Designing an antibody Fv against the Homer1 WH1 domain

Target, the WH1 domain of human Homer protein homolog 1: MGEQPIFSTRAHVFQIDPNTKKNWVPTSKHAVTVSYFYDSTRNVYRIISLDGSKAIINSTITPNMTFTKTSQKFGQWADSRANTVYGLGFSSEHHLSKFAEKFQEFKEAA

Starting Fv (chains H: and L:, each numbered sequentially; target residues take no prefix): VH: QVQLVQSGAEVKKPGASVKVSCKASGYDIRVSQVNWMRQAPGQGLEWMGWIFQWIGEITYADKFQGRVTFTLDTSISTAYMELSRLRSDDTAVYYCARLDLLYPALDYWGQGTLVTVSS VL: DVVMTQSPLSLPVTLGQPASISCRSSQSLQVSDGRNRLHWYLQKPGQSPQLLIYLASNRDSGVPDRFSGSGSGTDFTLKISRVEAEDVGVYYCMQSAQTPYTFGQGTKLEIK

Predicted complex (target, then binder):
């Protein structure tokens, strides 16, 4: 049984620089697909994004996570398991808000 | 080392335009917002807006909407703020600053550019 | 717009004595991750503003530990445990919880 995304969007992907913990580093040159999945084997929700064959996001949503908006088109969440902060830059405030709404929805279902 | 260096002071007449530059070094100017603030003589700080080139985000404070334009020239790592239809109450020191998106907070500031508008 | 109100606006202090500056916001600055998007800046005479405290209570790199920030929601305080001559200038609180970003009126600290 193949996994299918529950919700997909397009965004520029960033991670916090592990050396400075202060600078954002783009992990994609262009906007890429970012998707929510349900992992039926582990009964968890995931955020996954690929740039070519490379997974640039593979984040399991936990009840302790919070997605927060830091600009009109940019939002972020910390992933302690991945030891990073993921950042997403959207094309519009509406797309950012929709992604944040889904994050909260799946966080509560977890 | 992050540094923002602004263009020199300007004297303008009412009705003219001014374009202030802000050259960044020590980081990629495209990957965070460049903010613009101003400070009239003896007054506090006023936020004018930002440009975030990498994601195409430009935001102008409502007070300046229609009179201000933010641009970047990425080839020389330089941001510009242009303010048109100048009035005497636009006399101020204009600052650029980088936004640290993690908080967010304005962590590095240019040295400021005095723009004087007088007839 | 979020209105930021500082008090006092003028703060004469004797060298070596403590100083305290209050900042109040018209709306809560606490956001969904529980953090307060309130920052403190110092503008020394003839200089641009410099970041002192971010997220209410965290000192920026290189800021002396005599500076501390506290508070949450709508009420915030900056304290200087022992004022030194180099602390002279205008202190601003600033919120980044929503646009437009807004600053307090400033508190001018002077040595008497």
């Amino acid at each position: 049984m193949g996994e299918q995304p529950i919700f997909s969007t397009r965004a520029h992907v960033f991670q916090i620089d592990p050396n400075t913990k202060k600078n954002w580093v783009p992990t994609s040159k262009h906007a890429v697909t970012v998707s929510y999945f349900y992992d039926s084997t582990r009964n968890v929700y995931r955020i996954i994004s690929l740039d070519g064959s490379k997974a640039i996001i593979n984040s399991t949503i936990t009840p302790n996570m919070t997605f927060t908006k830091t600009s009109q088109k940019f939002g972020q969440w910390a992933d302690s398991r991945a030891n990073t902060v993921y950042g997403l830059g959207f094309s519009s405030e509406h797309h950012l808000s929709k992604f944040a709404e889904k994050f909260q929805e799946f966080k509560e279902a977890a | 080392q992050v540094q923002l260096v602004q263009s020199g002071a300007e004297v303008k007449k009412p009705g003219a335009s001014v374009k202030v530059s802000c050259k960044a070094s020590g980081y990629d100017i495209r990957v965070s917002q460049v903010n613009w603030m101003r400070q009239a003589p003896g007054q506090g700080l006023e936020w004018m807006g930002w440009i975030f080139q990498w994601i195409g985000e430009i935001t102008y404070a409502d007070k300046f909407q229609g009179r201000v334009t933010f641009t970047l020239d990425t080839s020389i790592s330089t941001a510009y703020m242009e303010l048109s239809r100048l009035r005497s109450d636009d006399t101020a020191v204009y600052y650029c600053a980088r936004l640290d998106l993690l908080y967010p907070a304005l962590d590095y500031w240019g040295q400021g550019t005095l723009v004087t508008v007088s007839s | 717009d979020v209105v930021m109100t500082q008090s006092p606006l003028s703060l004469p202090v004797t060298l070596g004595q403590p100083a305290s500056i209050s900042c109040r916001s018209s709306q809560s600055l606490q956001v969904s991750d529980g953090r307060n998007r309130l920052h403190w800046y110092l503008q020394k005479p003839g200089q641009s503003p410099q970041l002192l405290i971010y997220l209410a209570s965290n000192r920026d790199s290189g800021v002396p530990d005599r500076f501390s920030g506290s508070g949450s929601g709508t009420d915030f305080t900056l304290k200087i445990s022992r004022v030194e001559a180099e602390d002279v200038g205008v202190y601003y609180c600033m919120q980044s919880a929503q646009t437009p970003y807004t600053f307090g009126q400033g508190t001018k600290l002077e040595i008497k």

Every structure and every effect on binding described here comes from computation, not from an experiment.

Problem 1. Classify H:W54->Y/H:P104->V as predicted to enhance affinity, reduce it, or be neutral.

Solution. About neutral, so the starting design remains the incumbent, the best so far. Like tryptophan, tyrosine in CDR-H2 lies against H12, F14 and P26, and it adds a hydrogen bond to the S28 backbone. Valine in CDR-H3 keeps proline's contact with T70. Losses elsewhere, including the bond from H:T59 to Q72, may offset the gain.

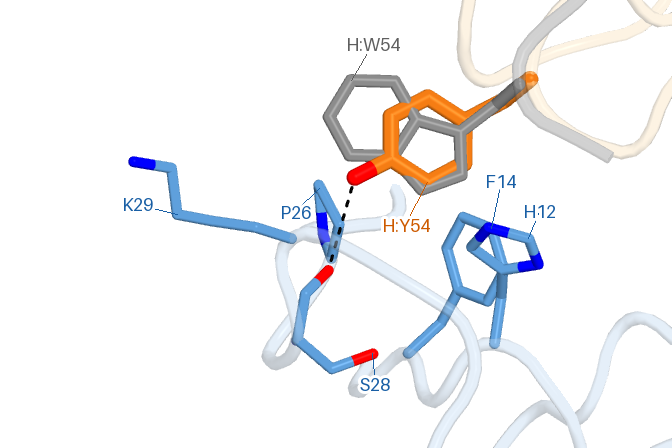
H:W54->Y near H12, F14, P26 and S28, with the old side chain gray, the new one orange and target residues blue. These views use one predicted model apiece and draw its polar contacts as dashes; the discussion ignores those that don't recur across predictions.

Problem 2. True or false: relative to the incumbent, H:W54->Y/L:D33->N is predicted to favor binding.

Solution. False; predicted binding is about the same, and neither change is kept. Tyrosine again reaches the S28 backbone, while asparagine in CDR-L1 retains the contact with T66 and adds a hydrogen bond to T68. Extra hydrogen bonds need not help, perhaps because polar groups must give up water to form them.

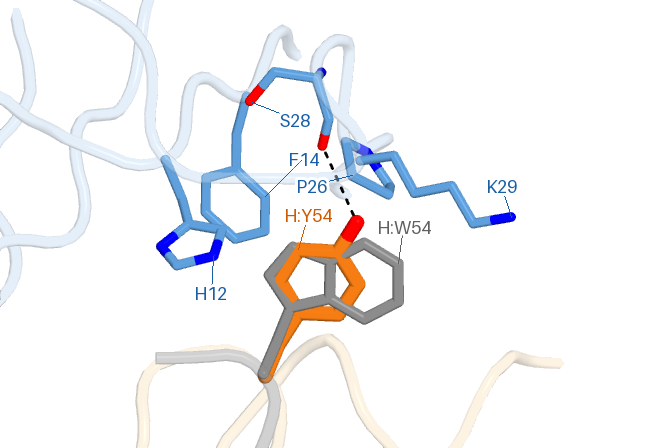
H:W54->Y beside H12, F14, P26, S28 and K29.

Problem 3. Does H:E57->Q/H:L101->S reduce the binder's predicted affinity?

Solution. Yes, greatly, and the complex can no longer be modelled reliably. In the incumbent, H:E57 in CDR-H2 hydrogen-bonds to S71 and the backbone of Q72 and K73, while H:L101 in CDR-H3 rests against W24 and F74. The variant removes both a charge and a hydrophobic side chain, so either loss could be responsible.

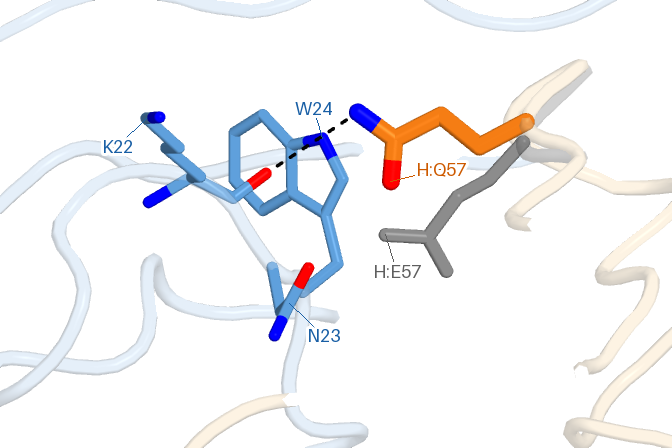
H:E57->Q, with the old binder laid onto the new pose, near K22, N23 and W24.

Problem 4. Plainly put, is H:T59->N bad news for predicted binding?

Solution. Yes, predicted binding suffers. Threonine and asparagine both hydrogen-bond to Q72 from CDR-H2. Elsewhere, H:L102 trades its contact with V85 for one with W24. These contacts do not clearly explain the decline.

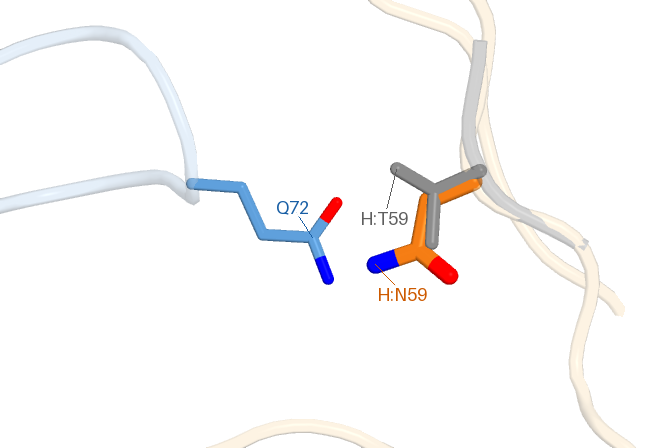
H:T59->N next to Q72.

Problem 5. Classify the expected effect of H:E57->Q/H:Y108->W: affinity-enhancing, affinity-reducing, or neutral.

Solution. Strongly affinity-reducing in the prediction, with no trustworthy placement of the binder. H:Y108 in CDR-H3 only grazes K22 in the incumbent, whereas H:E57 grips the S71 to K73 loop. Suspicion falls on the change shared with variant 3, although it is not tested alone.

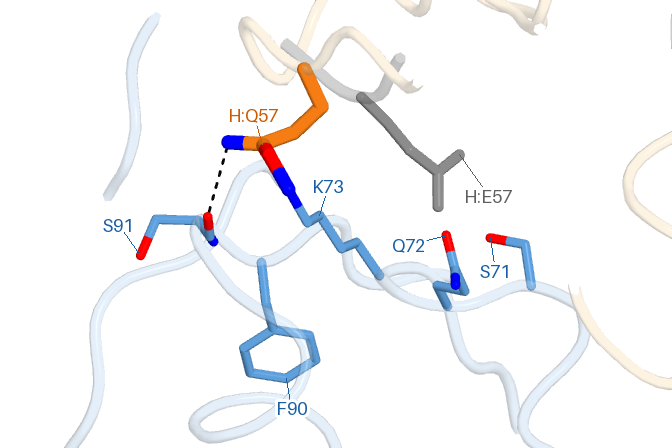
H:E57->Q with S71, Q72, K73, F90 and S91.

Problem 6. True or false: H:G56->Y would improve on the incumbent's computed binding.

Solution. False; it is predicted to disfavor binding. The backbone hydrogen bond from this CDR-H2 position to K73 survives, but the ring gains no steady contact. H:L102 leaves V85 for K22 and W24. Glycine may allow a loop shape that tyrosine strains.

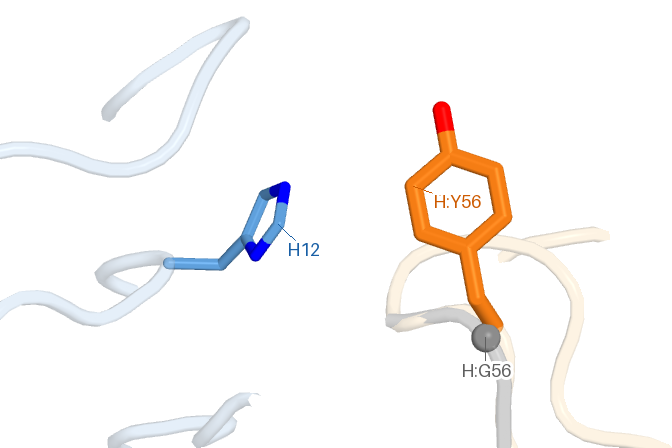
H:G56->Y near the target's H12.

Problem 7. Does L:T99->N lower the modelled affinity?

Solution. Probably, though the result is uncertain. Threonine in CDR-L3 hardly reaches Q72, and asparagine settles against it, while H:L102 loses V85. A closer polar contact may be poor compensation for a hydrophobic one.

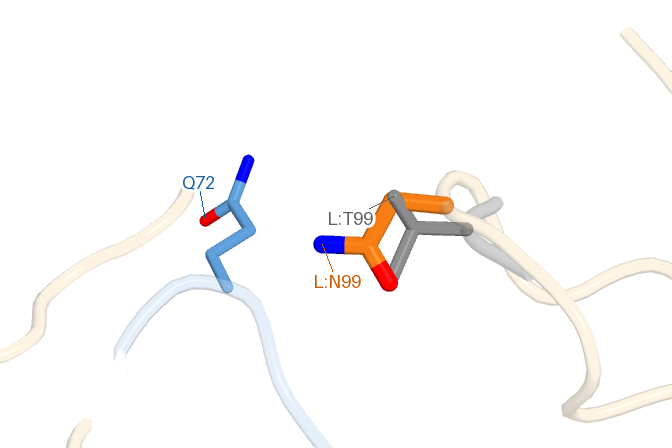
L:T99->N beside Q72.

Problem 8. Is L:V31->H bad news for binding in the model?

Solution. Yes, modelled binding weakens. The larger histidine in CDR-L1 turns a glancing contact with T68 into real packing, but H:L102 again parts from V85. Filling space at one spot may disturb the fit at another.

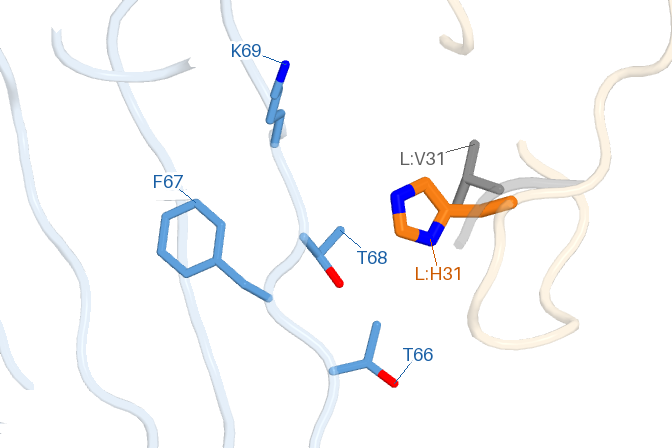
L:V31->H alongside T66, F67, T68 and K69.

Problem 9. Classify H:Y108->D/L:R37->T as raising, lowering or preserving predicted affinity.

Solution. Lowering. The long arginine in CDR-L1 donates a hydrogen bond to the K69 backbone, which the short threonine does not make. Aspartate loses tyrosine's faint contact with K22. New contacts with H12, F67 and T68 appear elsewhere, but bonds to Q72 and packing against V85 disappear. Losing the arginine is a plausible cause, though the two changes cannot be separated.

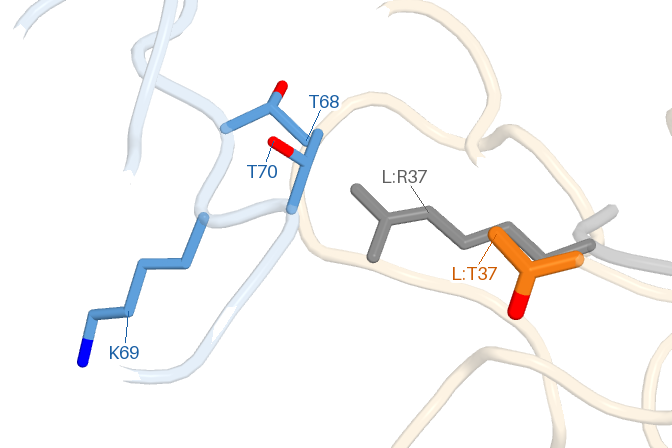
L:R37->T near T68, K69 and T70.

Problem 10. True or false: compared with the incumbent, H:Y103->H is expected to favor binding.

Solution. True, and this variant becomes the incumbent. Neither residue at this CDR-H3 position keeps a steady contact with the target. The one gain is on the other chain, where L:S32 hydrogen-bonds to the F67 backbone. The smaller ring may let neighboring loops settle differently, but direct contacts do not explain the improvement.

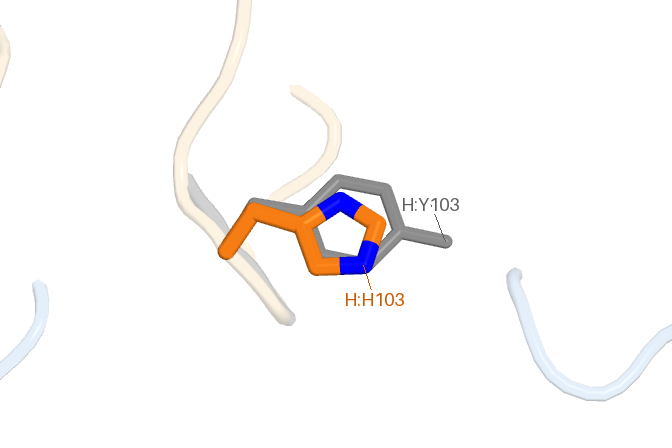
H:Y103->H, with no target residue close enough to be drawn.

Problem 11. Does H:W50->Q/L:V31->H reduce predicted affinity?

Solution. Yes, slightly. Glutamine in CDR-H2 gives up tryptophan's packing against S71, while histidine again meets T68. H:W54 gains contacts with H12 and K29, but the new bond from L:S32 to F67 is among several losses. The gains may cushion the damage.

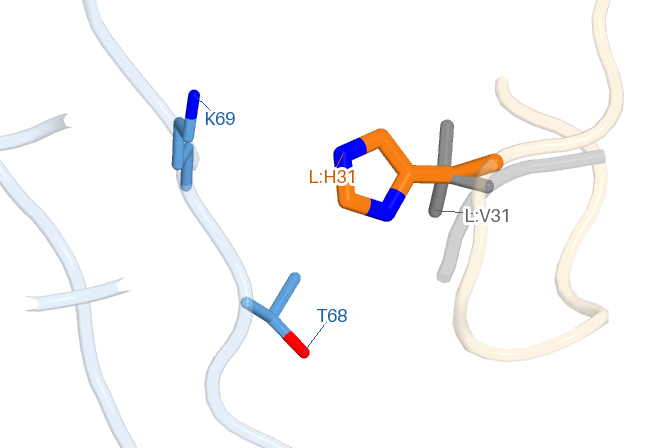
L:V31->H next to T68 and K69.

Problem 12. Frankly, is H:E57->Q/L:D33->N bad news for computed binding?

Solution. Yes, computed binding suffers badly, and no dependable bound arrangement emerges. L:D33 lies against T66 and T68 in the incumbent, and its replacement is tolerated in variant 2, which points to H:E57->Q. Glutamine swaps a charged oxygen that accepts hydrogen bonds for a neutral group that donates them, probably a poor match for the S71 to K73 loop.

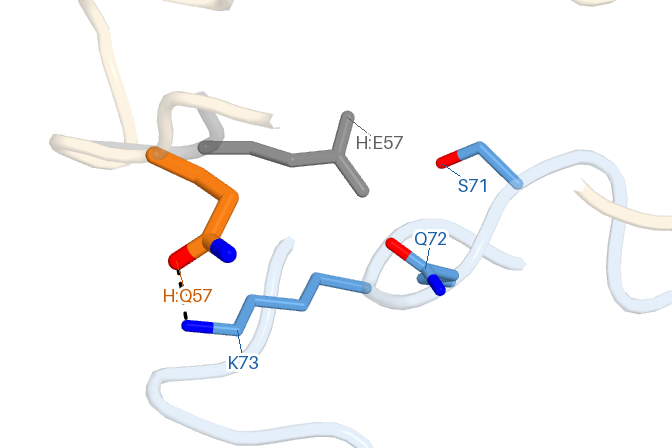
H:E57->Q with S71, Q72 and K73.

Problem 13. Classify H:W54->Y/L:S32->N by its predicted effect: affinity-enhancing, affinity-reducing, or neutral.

Solution. Slightly affinity-enhancing in the model, and both changes join the incumbent. Tyrosine preserves the packing against H12, F14 and P26 and bonds to the backbone of S28 and K29. Asparagine in CDR-L1 keeps serine's bonds to T68 and the F67 backbone while adding packing against T66 and T68. Earlier pairs containing H:W54->Y are neutral, which hints at a role for asparagine without isolating it.

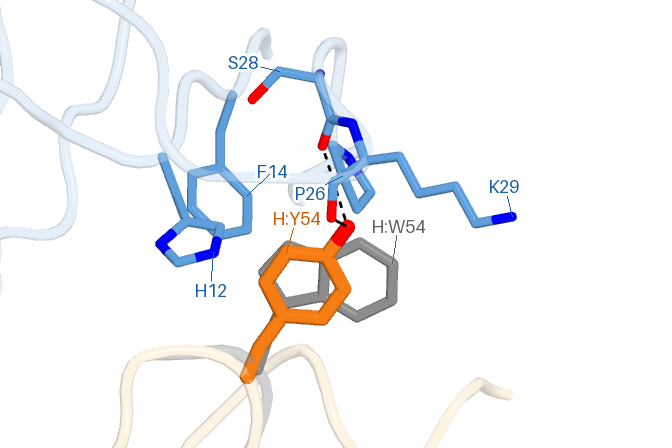
H:W54->Y among H12, F14, P26, S28 and K29.

Problem 14. True or false: H:P104->V/L:D60->E would favor predicted binding relative to the incumbent.

Solution. True, by a small margin, and both changes are carried forward. Valine takes over proline's contact with T70, and glutamate in CDR-L2 keeps the salt bridge to K22 with a longer reach. H:V31 gains F14 and H:L102 regains V85, while hydrogen bonds to K29 and T70 lapse. Better hydrophobic packing may tip the balance, but neither change can claim the credit alone.

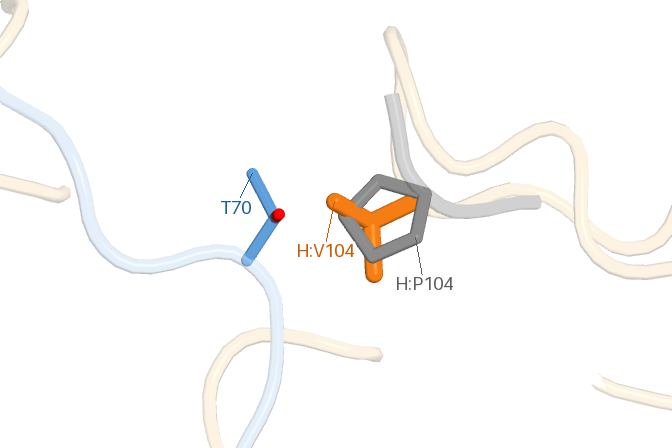
H:P104->V beside T70.

Problem 15. Does H:D100->V/H:L101->I reduce the expected affinity?

Solution. Yes, it does. Valine still touches K22, and isoleucine still meets W24, T70 and F74, but H:T59 loses Q72 and L:R37 loses T70. Removing a negative charge beside lysine may be costly, as may moving the side-chain branch nearer the backbone at H:101.

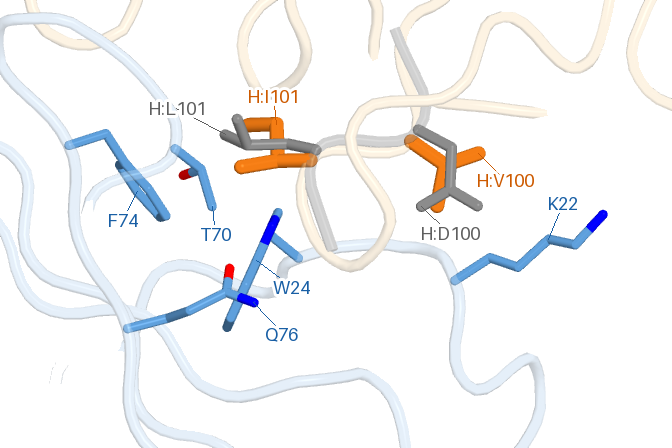
H:D100->V/H:L101->I with K22, W24, T70, F74 and Q76.

Problem 16. Is H:L101->I/L:Y101->H bad news for predicted binding?

Solution. Yes, predicted binding declines. Isoleucine keeps W24 but shifts from T70 and F74 toward I16, K22 and N23, and neighboring H:L102 loses its backbone bond to Q76. Histidine in CDR-L3 drops tyrosine's marginal contact with T70. A second setback with isoleucine suggests that leucine's shape matters, though each comes with another change.

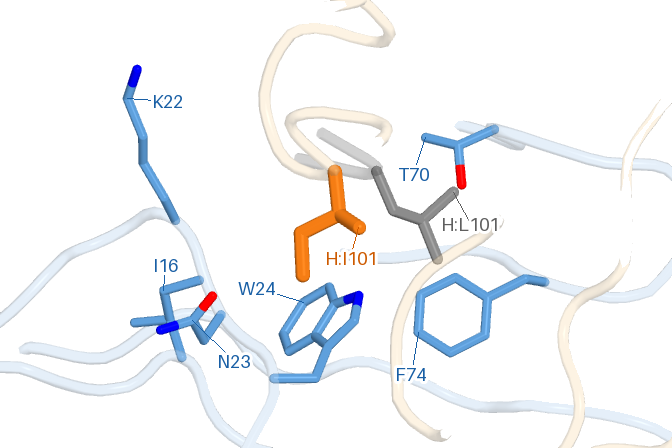
H:L101->I amid I16, K22, N23, W24, T70 and F74.

Problem 17. Classify H:D100->V/L:E60->D as enhancing, reducing or preserving computed affinity.

Solution. Reducing, so the incumbent stands. Valine stays against K22 but carries no charge, and the shorter aspartate now only brushes that lysine instead of forming a salt bridge. Contacts with S71 and V85 also go. Since L:D60 does form the bridge in the starting design, the likely problem is a combined weakening of the acidic cluster around K22.

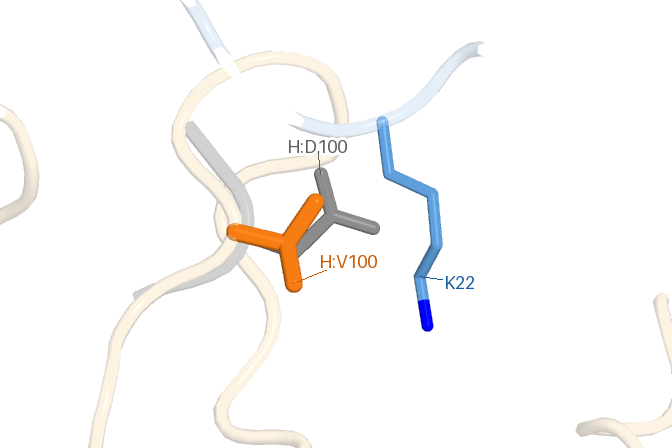
H:D100->V next to K22.

The best design overall is variant 14, which carries H:W54->Y/H:Y103->H/H:P104->V/L:S32->N/L:D60->E. It is predicted to bind far better than the starting design, and its interface is modelled with confidence.

Final sequence: VH: QVQLVQSGAEVKKPGASVKVSCKASGYDIRVSQVNWMRQAPGQGLEWMGWIFQYIGEITYADKFQGRVTFTLDTSISTAYMELSRLRSDDTAVYYCARLDLLHVALDYWGQGTLVTVSS VL: DVVMTQSPLSLPVTLGQPASISCRSSQSLQVNDGRNRLHWYLQKPGQSPQLLIYLASNRESGVPDRFSGSGSGTDFTLKISRVEAEDVGVYYCMQSAQTPYTFGQGTKLEIK

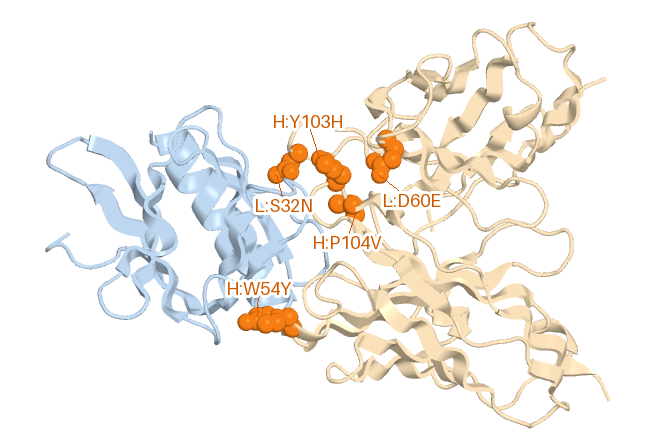
The whole final complex, with the target pale blue, the binder pale orange and side chains that differ from the start as orange spheres.

Above all, the predictions favor glutamate at H:57, facing S71 and the backbone of Q72 and K73. Every variant with glutamine there fares far worse, whatever change accompanies it. Nearby, they prefer glycine to tyrosine at H:56 and threonine to asparagine at H:59.

They also favor covering the target's hydrophobic strands: an aromatic ring at H:54 against H12, F14 and P26, and leucine at H:101 against W24 and F74. H:F52, H:I55 and H:L102, none of them varied, complete this surface. K22 appears best served by acidic partners at H:100, H:107 and L:60. The T66 to T70 loop suits hydrogen-bonding side chains, asparagine at L:32 and arginine at L:37, with a small nonpolar residue at H:104. Histidine is preferred to tyrosine at H:103, even without a direct contact.

The predictions argue against neutralizing the acids at H:57 and H:100, reshaping H:L101, shortening L:R37, or placing histidine at L:31. An added contact is worth having only if the rest of the interface holds.